# Substitutions in a minibinder designed against SpaK

The target was the subtilin biosynthesis sensor protein SpaK from Lachnospiraceae.

Target sequence (possibly a single domain): MGYRTVDEWGSFEFQNADVEAIRKERGHWYLELGYVTILPDNSCNRDIRKMGTNELTLQLQHVQVDEILEEGFKLYDADGNFTKSVDDRVLLSEEYDAWMEDMVGGAVYQILRKDTGDEALPYQYEIYLDANDRTYLAKVSAKHDVETWERFMNRHSE

Starting minibinder sequence: MELEAHVYRDPDGDLVIDVYDPETGEAFSIVLPAEHHGINPVLRFVENKVRYVLGRPDVTVELLN

The predicted pose of the binder on its target:
Amino acid sequence: MGYRTVDEWGSFEFQNADVEAIRKERGHWYLELGYVTILPDNSCNRDIRKMGTNELTLQLQHVQVDEILEEGFKLYDADGNFTKSVDDRVLLSEEYDAWMEDMVGGAVYQILRKDTGDEALPYQYEIYLDANDRTYLAKVSAKHDVETWERFMNRHSE
Amino acid sequence: MELEAHVYRDPDGDLVIDVYDPETGEAFSIVLPAEHHGINPVLRFVENKVRYVLGRPDVTVELLN
């Protein structure tokens, strides 16, 4: 058996994790992540230092997708003149399943959790992903974050 | 191809990536709106953004910050 924590989002560092899959089952999202850091204050971490794991599942329970944004940008030349703009694109809900598949092979820049004040969906997660040379921001509300992994790996302090 | 980049936030809070090609002298800036960028921009983020803008996945970037 492995390790399991509930609502301990803040005891992990998700930056630079590889996105191995994003799955949806019965209203839950499962982010299968490679190379996640586990902080000393995690309830399963018995060490006084940051530890790692090679594979971690982040389950978000009872997900409501609030928005998925494909990030745009503006370009300026060396003289400061505007040359090009690409607008942000809000994904349509019918694109979500394809988007989940498209994120495979990407990376996590950051996962933030905010309180919503709603008892049914108390957390909103801001999931910043890089995939296919693009940056995405997924805002999803959920009941719980549940983290599962099989083993700790040693990591040197940064 | 290796480019140089300098990353900072402007007074409006937008994230600015100034890109310079030391072999050609060409330069440009990528500006990302502040409302989307609570991210701490590390090399991987900057390099991937430059690759996307140029459409050149073989580009590497040296951060000068």

All structures and substitution effects described here were predicted by computation, and none was measured experimentally.

## Trial 1: F45Q

F45Q replaced a phenylalanine in binder helix 1 that rested against target Y109. The substitution was expected to help, and the variant became the parent. Glutamine kept the contact with target Y109 and added hydrogen bonds to target Q15 and the V108 backbone. Its amide probably suited this partly polar site better than a phenyl ring, although contacts also shifted at binder I30, H36 and I39.

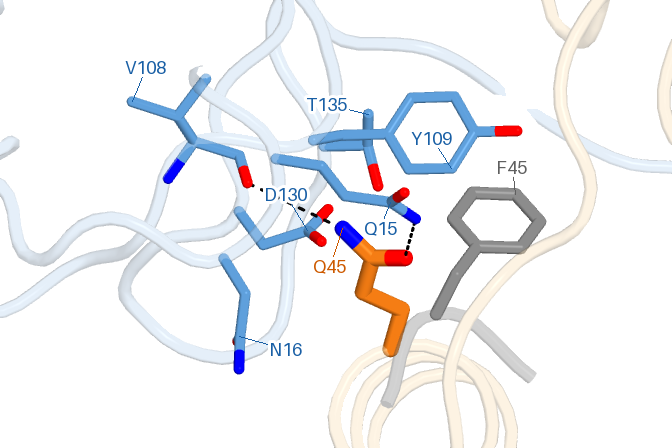
F45Q beside target Q15, V108 and Y109, with the old side chain in gray, the new one in orange and target residues in blue. Dashes in these pictures mark polar contacts in a single prediction; the text counts only contacts that most of the models share.

## Trial 2: K49A

Binder K49, in helix 1, formed a salt bridge with target E71 and a hydrogen bond with target T135. K49A was predicted to hurt and was not retained. Alanine made no stable contact with the target, suggesting that the reach and polar tip of lysine were useful here.

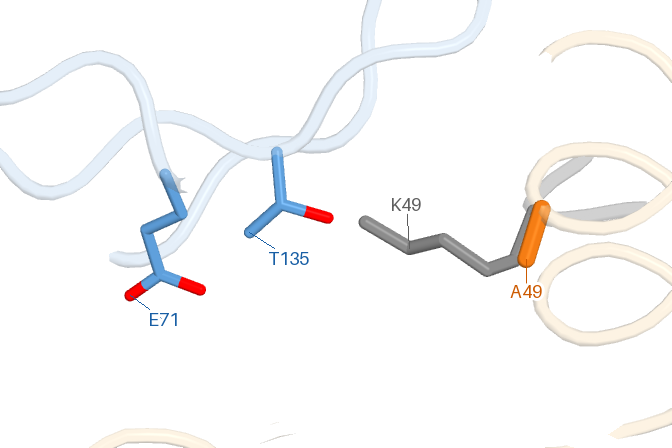
K49A with target E71 and T135.

## Trial 3: I39T/K49Y

I39T/K49Y changed the same lysine together with binder loop residue I39, which lay against target Q15, Y109 and Q110 and made a backbone hydrogen bond to Y109. Relative to the parent, the pair was expected to hurt.

Tyrosine hydrogen-bonded to target E71 and T135 and touched F73, but could not form the salt bridge. Threonine retained only target Q110, and binder N40 lost its backbone hydrogen bond to target Q15. The lost charge, the looser loop or both may have been responsible.

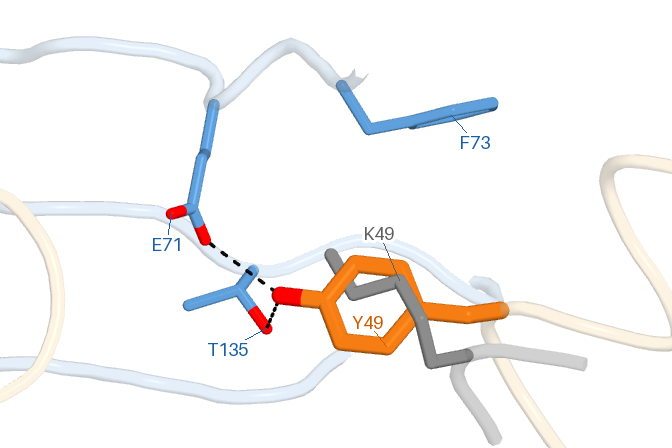
K49Y with target E71, F73 and T135.

## Trial 4: I39M

I39M altered only the loop isoleucine that contacted target Q15, Y109 and Q110. Little change was predicted, and the parent was kept. Methionine preserved the packing with target Q15 and Q110 and the backbone hydrogen bond to Y109, though it no longer packed against that tyrosine. Another sizeable nonpolar side chain could apparently serve in place of isoleucine.

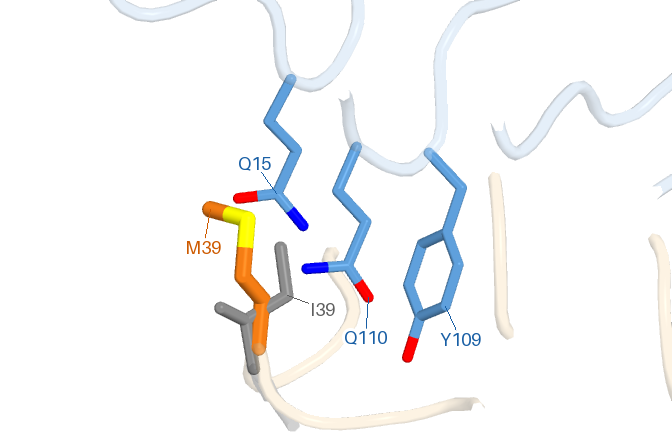
I39M with target Q15, Y109 and Q110.

## Trial 5: R44E

R44E reversed the charge of a helix 1 residue that hydrogen-bonded to target N16 and formed a salt bridge with target D18. The expected effect was neutral, so arginine remained. Glutamate only grazed target N16, and binder I39 lost its packing against target Y109. The contacts did not explain why these losses cost so little.

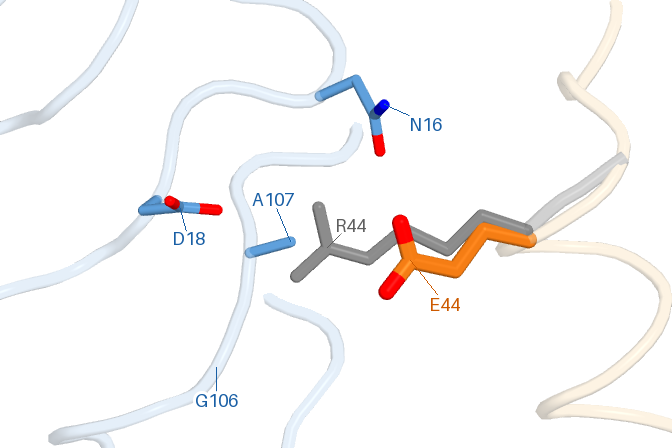
R44E with target N16, D18 and A107.

## Trial 6: I30A

In binder strand 3, I30A shortened a side chain that sat against target L75. This was expected to hurt, and the parent stood. Alanine made only marginal contact with target K74 and L75. A methyl group was probably too small to cover this hydrophobic surface, and a new backbone hydrogen bond between binder E35 and target Y128 evidently did not compensate.

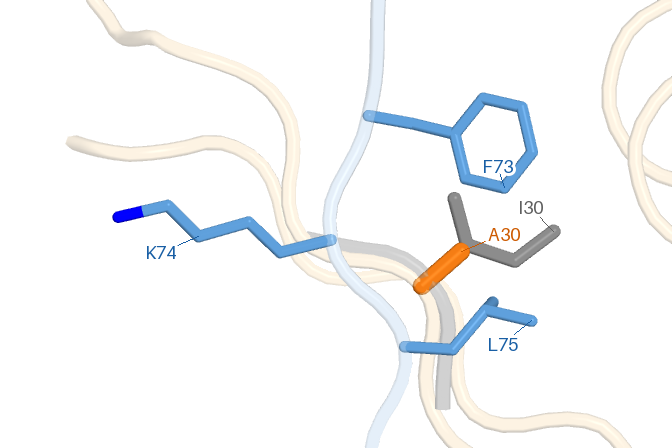
I30A with target F73, K74 and L75.

## Trial 7: F28V/I39K

F28V/I39K combined a change in strand 3, where binder F28 brushed target L75 and Y76, with replacement of the isoleucine beside target Q15, Y109 and Q110. The prediction was that the combination would hurt, and neither change was kept.

Valine had only slight contact with target Y76. Lysine made backbone hydrogen bonds to target Y109 and Q110 but lacked the packing of isoleucine. That loss was a plausible cause, although it could not be separated from the removal of the aromatic ring at binder position 28.

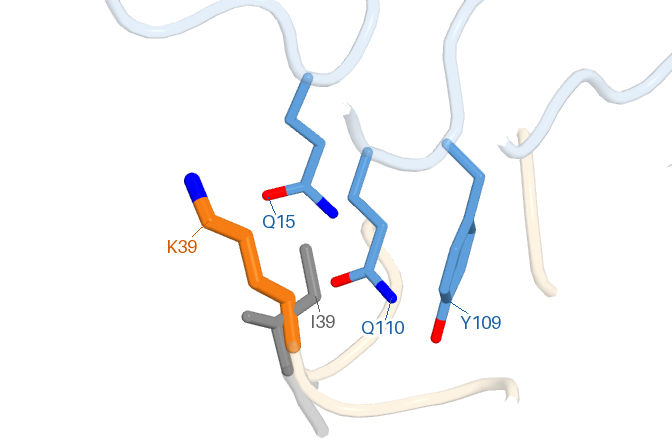
I39K with target Q15, Y109 and Q110.

## Trial 8: V31L

V31L enlarged a strand 3 residue that paired with the backbone of target K74 and leaned on target Y76. It was expected neither to help nor to hurt, and was not adopted. Leucine reproduced both interactions. The backbone pairing did not directly involve the side chain, and the extra carbon seemed to find nothing further to engage.

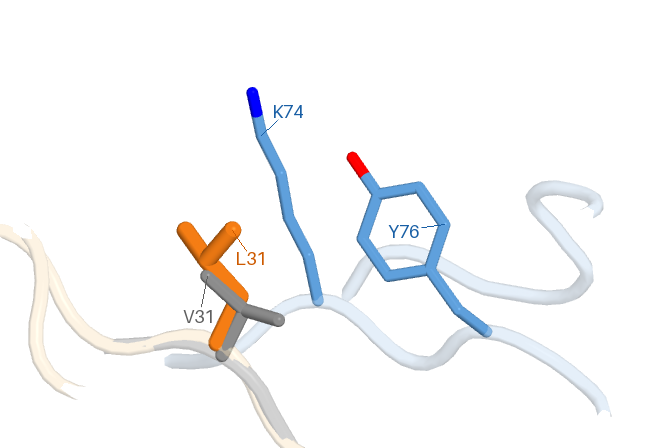
V31L with target K74 and Y76.

## Trial 9: G38D

G38D added an acidic side chain at a binder loop glycine that scarcely reached target Q110. No appreciable effect was predicted, leaving the parent unchanged. Aspartate merely skirted target Q110 and L112, consistent with a peripheral position that could accommodate a charge without benefiting from it.

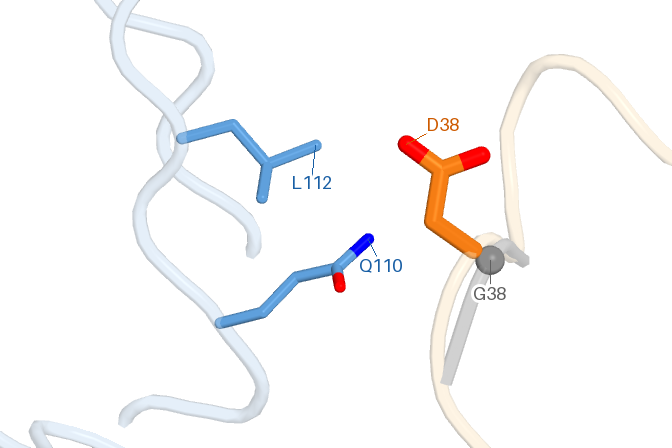
G38D with target Q110 and L112.

## Trial 10: H36L/I39D

H36L/I39D altered two binder loop residues. H36 hydrogen-bonded to target E71 and lay against target Y128 and L137, while I39 contacted target Q15, Y109 and Q110. Together the substitutions were expected to hurt, and they were discarded.

Leucine touched target L69, E71 and L137 but offered no side-chain hydrogen bond. Aspartate kept only target Q110, and the backbone hydrogen bond between binder N40 and target Q15 disappeared. Either a nonpolar group beside target E71 or a short, charged residue at binder position 39 could have accounted for the result.

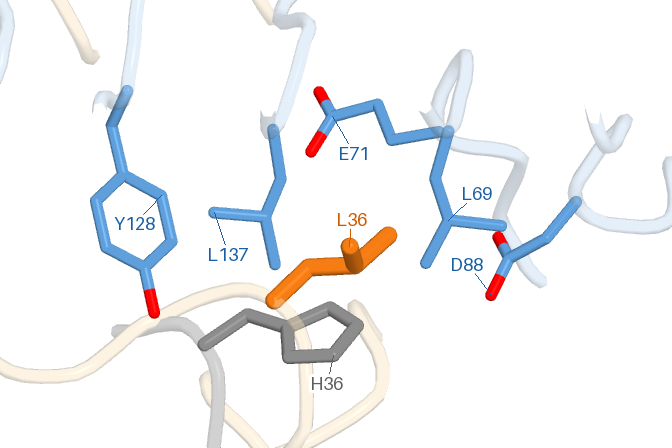
H36L with target L69, E71, Y128 and L137.

## Trial 11: I39Y

I39Y introduced an aromatic ring where the loop isoleucine met target Q15, Y109 and Q110. The variant was predicted to be on a par with the parent and did not replace it. Like methionine, tyrosine lay against target Q15 and Q110 and preserved the backbone hydrogen bond to Y109. The site therefore appeared to accept large, uncharged side chains of quite different shapes.

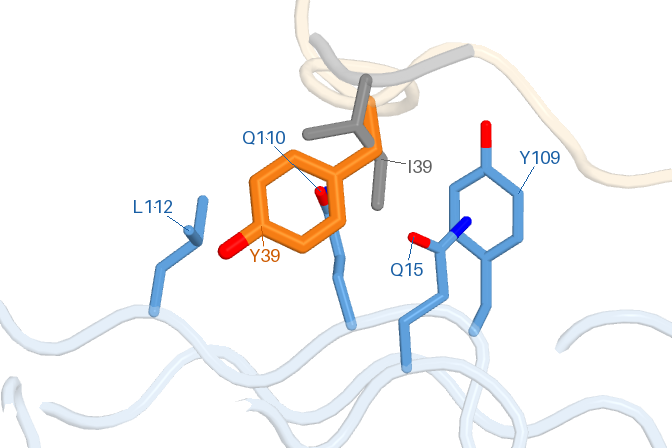
I39Y with target Q15, Y109, Q110 and L112.

## Trial 12: A27V

Binder A27, in strand 3, made glancing contact with target D77 and A78. A27V was expected to make little difference and was not carried forward. Valine fitted more closely against target A78, but the added nonpolar contact was probably too small to matter.

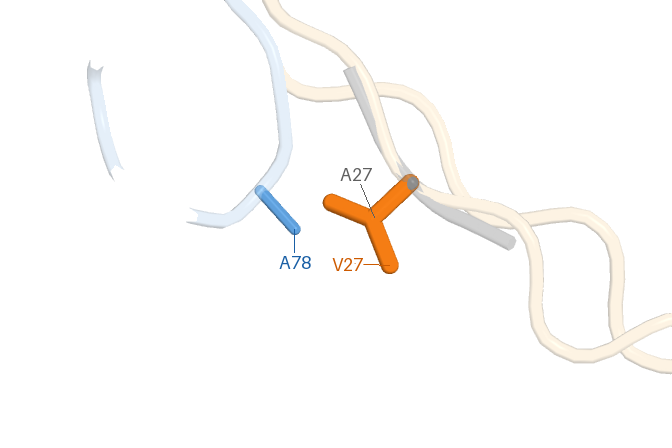
A27V with target A78.

## Trial 13: H36R

H36R replaced the loop histidine that hydrogen-bonded to target E71 and rested on target Y128 and L137. The change was expected to help, and the parent now carried F45Q/H36R.

Arginine formed salt bridges with target E71 and D88 while lying along target L69 and Y128. Elsewhere, binder Y52 gained a hydrogen bond to target E70. A long, positively charged side chain probably suited this site because it could engage the neighboring carboxylates while retaining nonpolar contact.

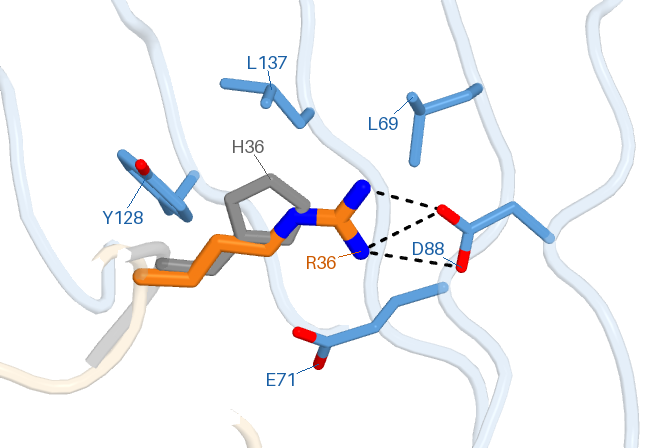
H36R with target L69, E71, D88 and Y128.

## Trial 14: L32V

L32V shortened a strand 3 side chain that pressed against target F73. It was expected to hurt severely, and leucine was retained. Valine only skimmed target E71, G72 and F73, while binder R51 lost its packing with target D133 and binder Y52 its hydrogen bond to target E70. New contacts at binder I30, R36 and H37 did not offset the damage. The shorter, beta-branched residue may have left the target F73 ring poorly covered and altered how the helix sat.

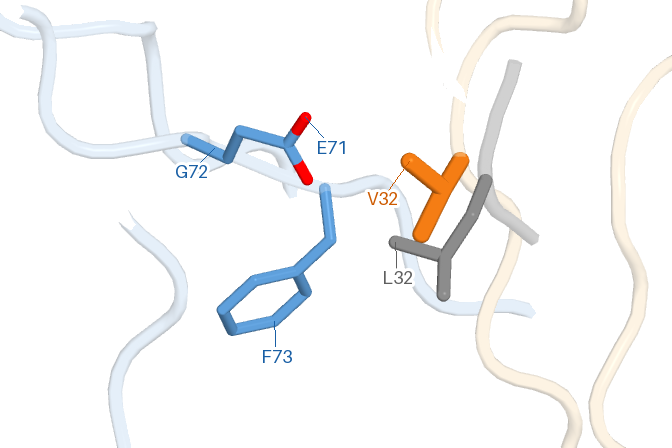
L32V with target E71, G72 and F73.

## Trial 15: V31Q/V53A

V31Q/V53A changed two binder valines. V31 in strand 3 paired with the target K74 backbone and touched Y76, and V53 in helix 1 contacted target F73 and L75. Predicted to help, the pair was incorporated into the parent.

Glutamine preserved the earlier interactions and added a hydrogen bond to target Y76. Alanine kept target F73 but lost L75, while binder F28 settled against target L75 and binder I30 against target F73. Binder R36 also gained a backbone hydrogen bond to target Q110. The benefit may have come from the added hydrogen bonding, from repacking around the smaller alanine or from both, as neither substitution was tested alone.

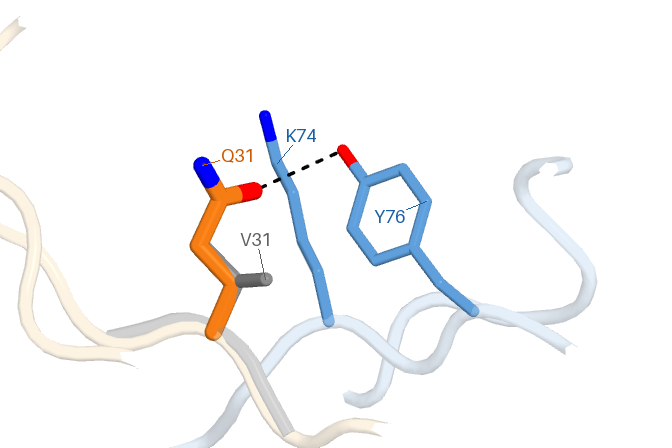
V31Q with target K74 and Y76.

## Trial 16: I30R

I30R placed a charged side chain in strand 3, where isoleucine lay against target F73 and L75. The substitution was expected to hurt greatly and was rejected. The variant could not be placed reliably on the target, so no new contacts could be assigned. Burying a bulky, charged group on this hydrophobic patch was probably unfavorable, and together with I30A the result pointed to a need for nonpolar bulk.

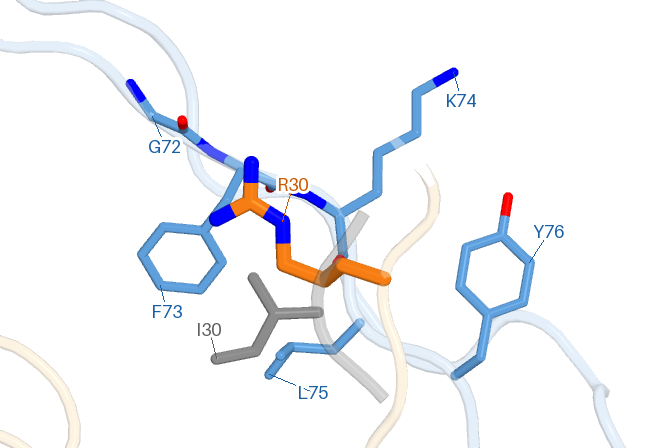
I30R superimposed on the parent's pose, with target F73, K74, L75 and Y76.

## Final design and predicted preferences of SpaK

The best design came from trial 15 and carried V31Q/H36R/F45Q/V53A. It was predicted to be far better than the starting design, and its interface was modelled with confidence.

Final sequence: MELEAHVYRDPDGDLVIDVYDPETGEAFSIQLPAERHGINPVLRQVENKVRYALGRPDVTVELLN

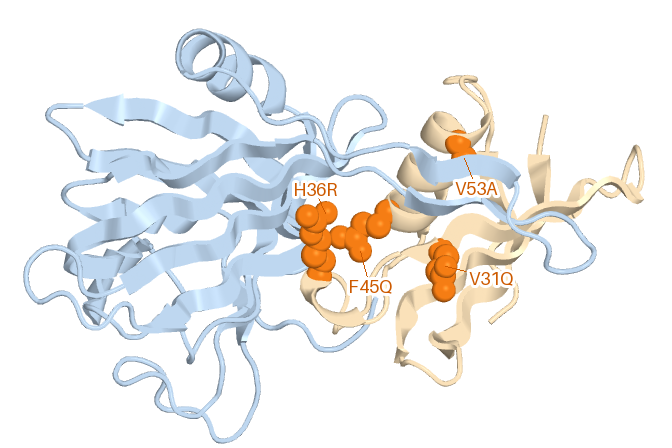
The final complex, with the target in pale blue, the binder in pale orange and side chains that differ from the start as orange spheres.

The predictions favored a binder strand paired through positions 29 and 31 with the backbone of target Y76 and K74, with nonpolar I30 and L32 covering the patch formed by target F73 and L75. Long, basic side chains were preferred at binder positions 36 and 49, both meeting target E71 and the former also reaching D88. Glutamine was favored over phenylalanine at binder position 45, where it could hydrogen-bond to target Q15 and the V108 backbone. Binder Q31 and A53 were supported as a pair, and position 39 accepted isoleucine, methionine or tyrosine against target Q15 and Q110.

The substitutions tried at binder positions 27, 38 and 44 mattered little. The predictions argued most strongly against shortening binder L32 or placing arginine at position 30, and also against trimming I30 or K49 to alanine. Threonine, lysine and aspartate at binder position 39 warranted caution, although each was tested only alongside another substitution.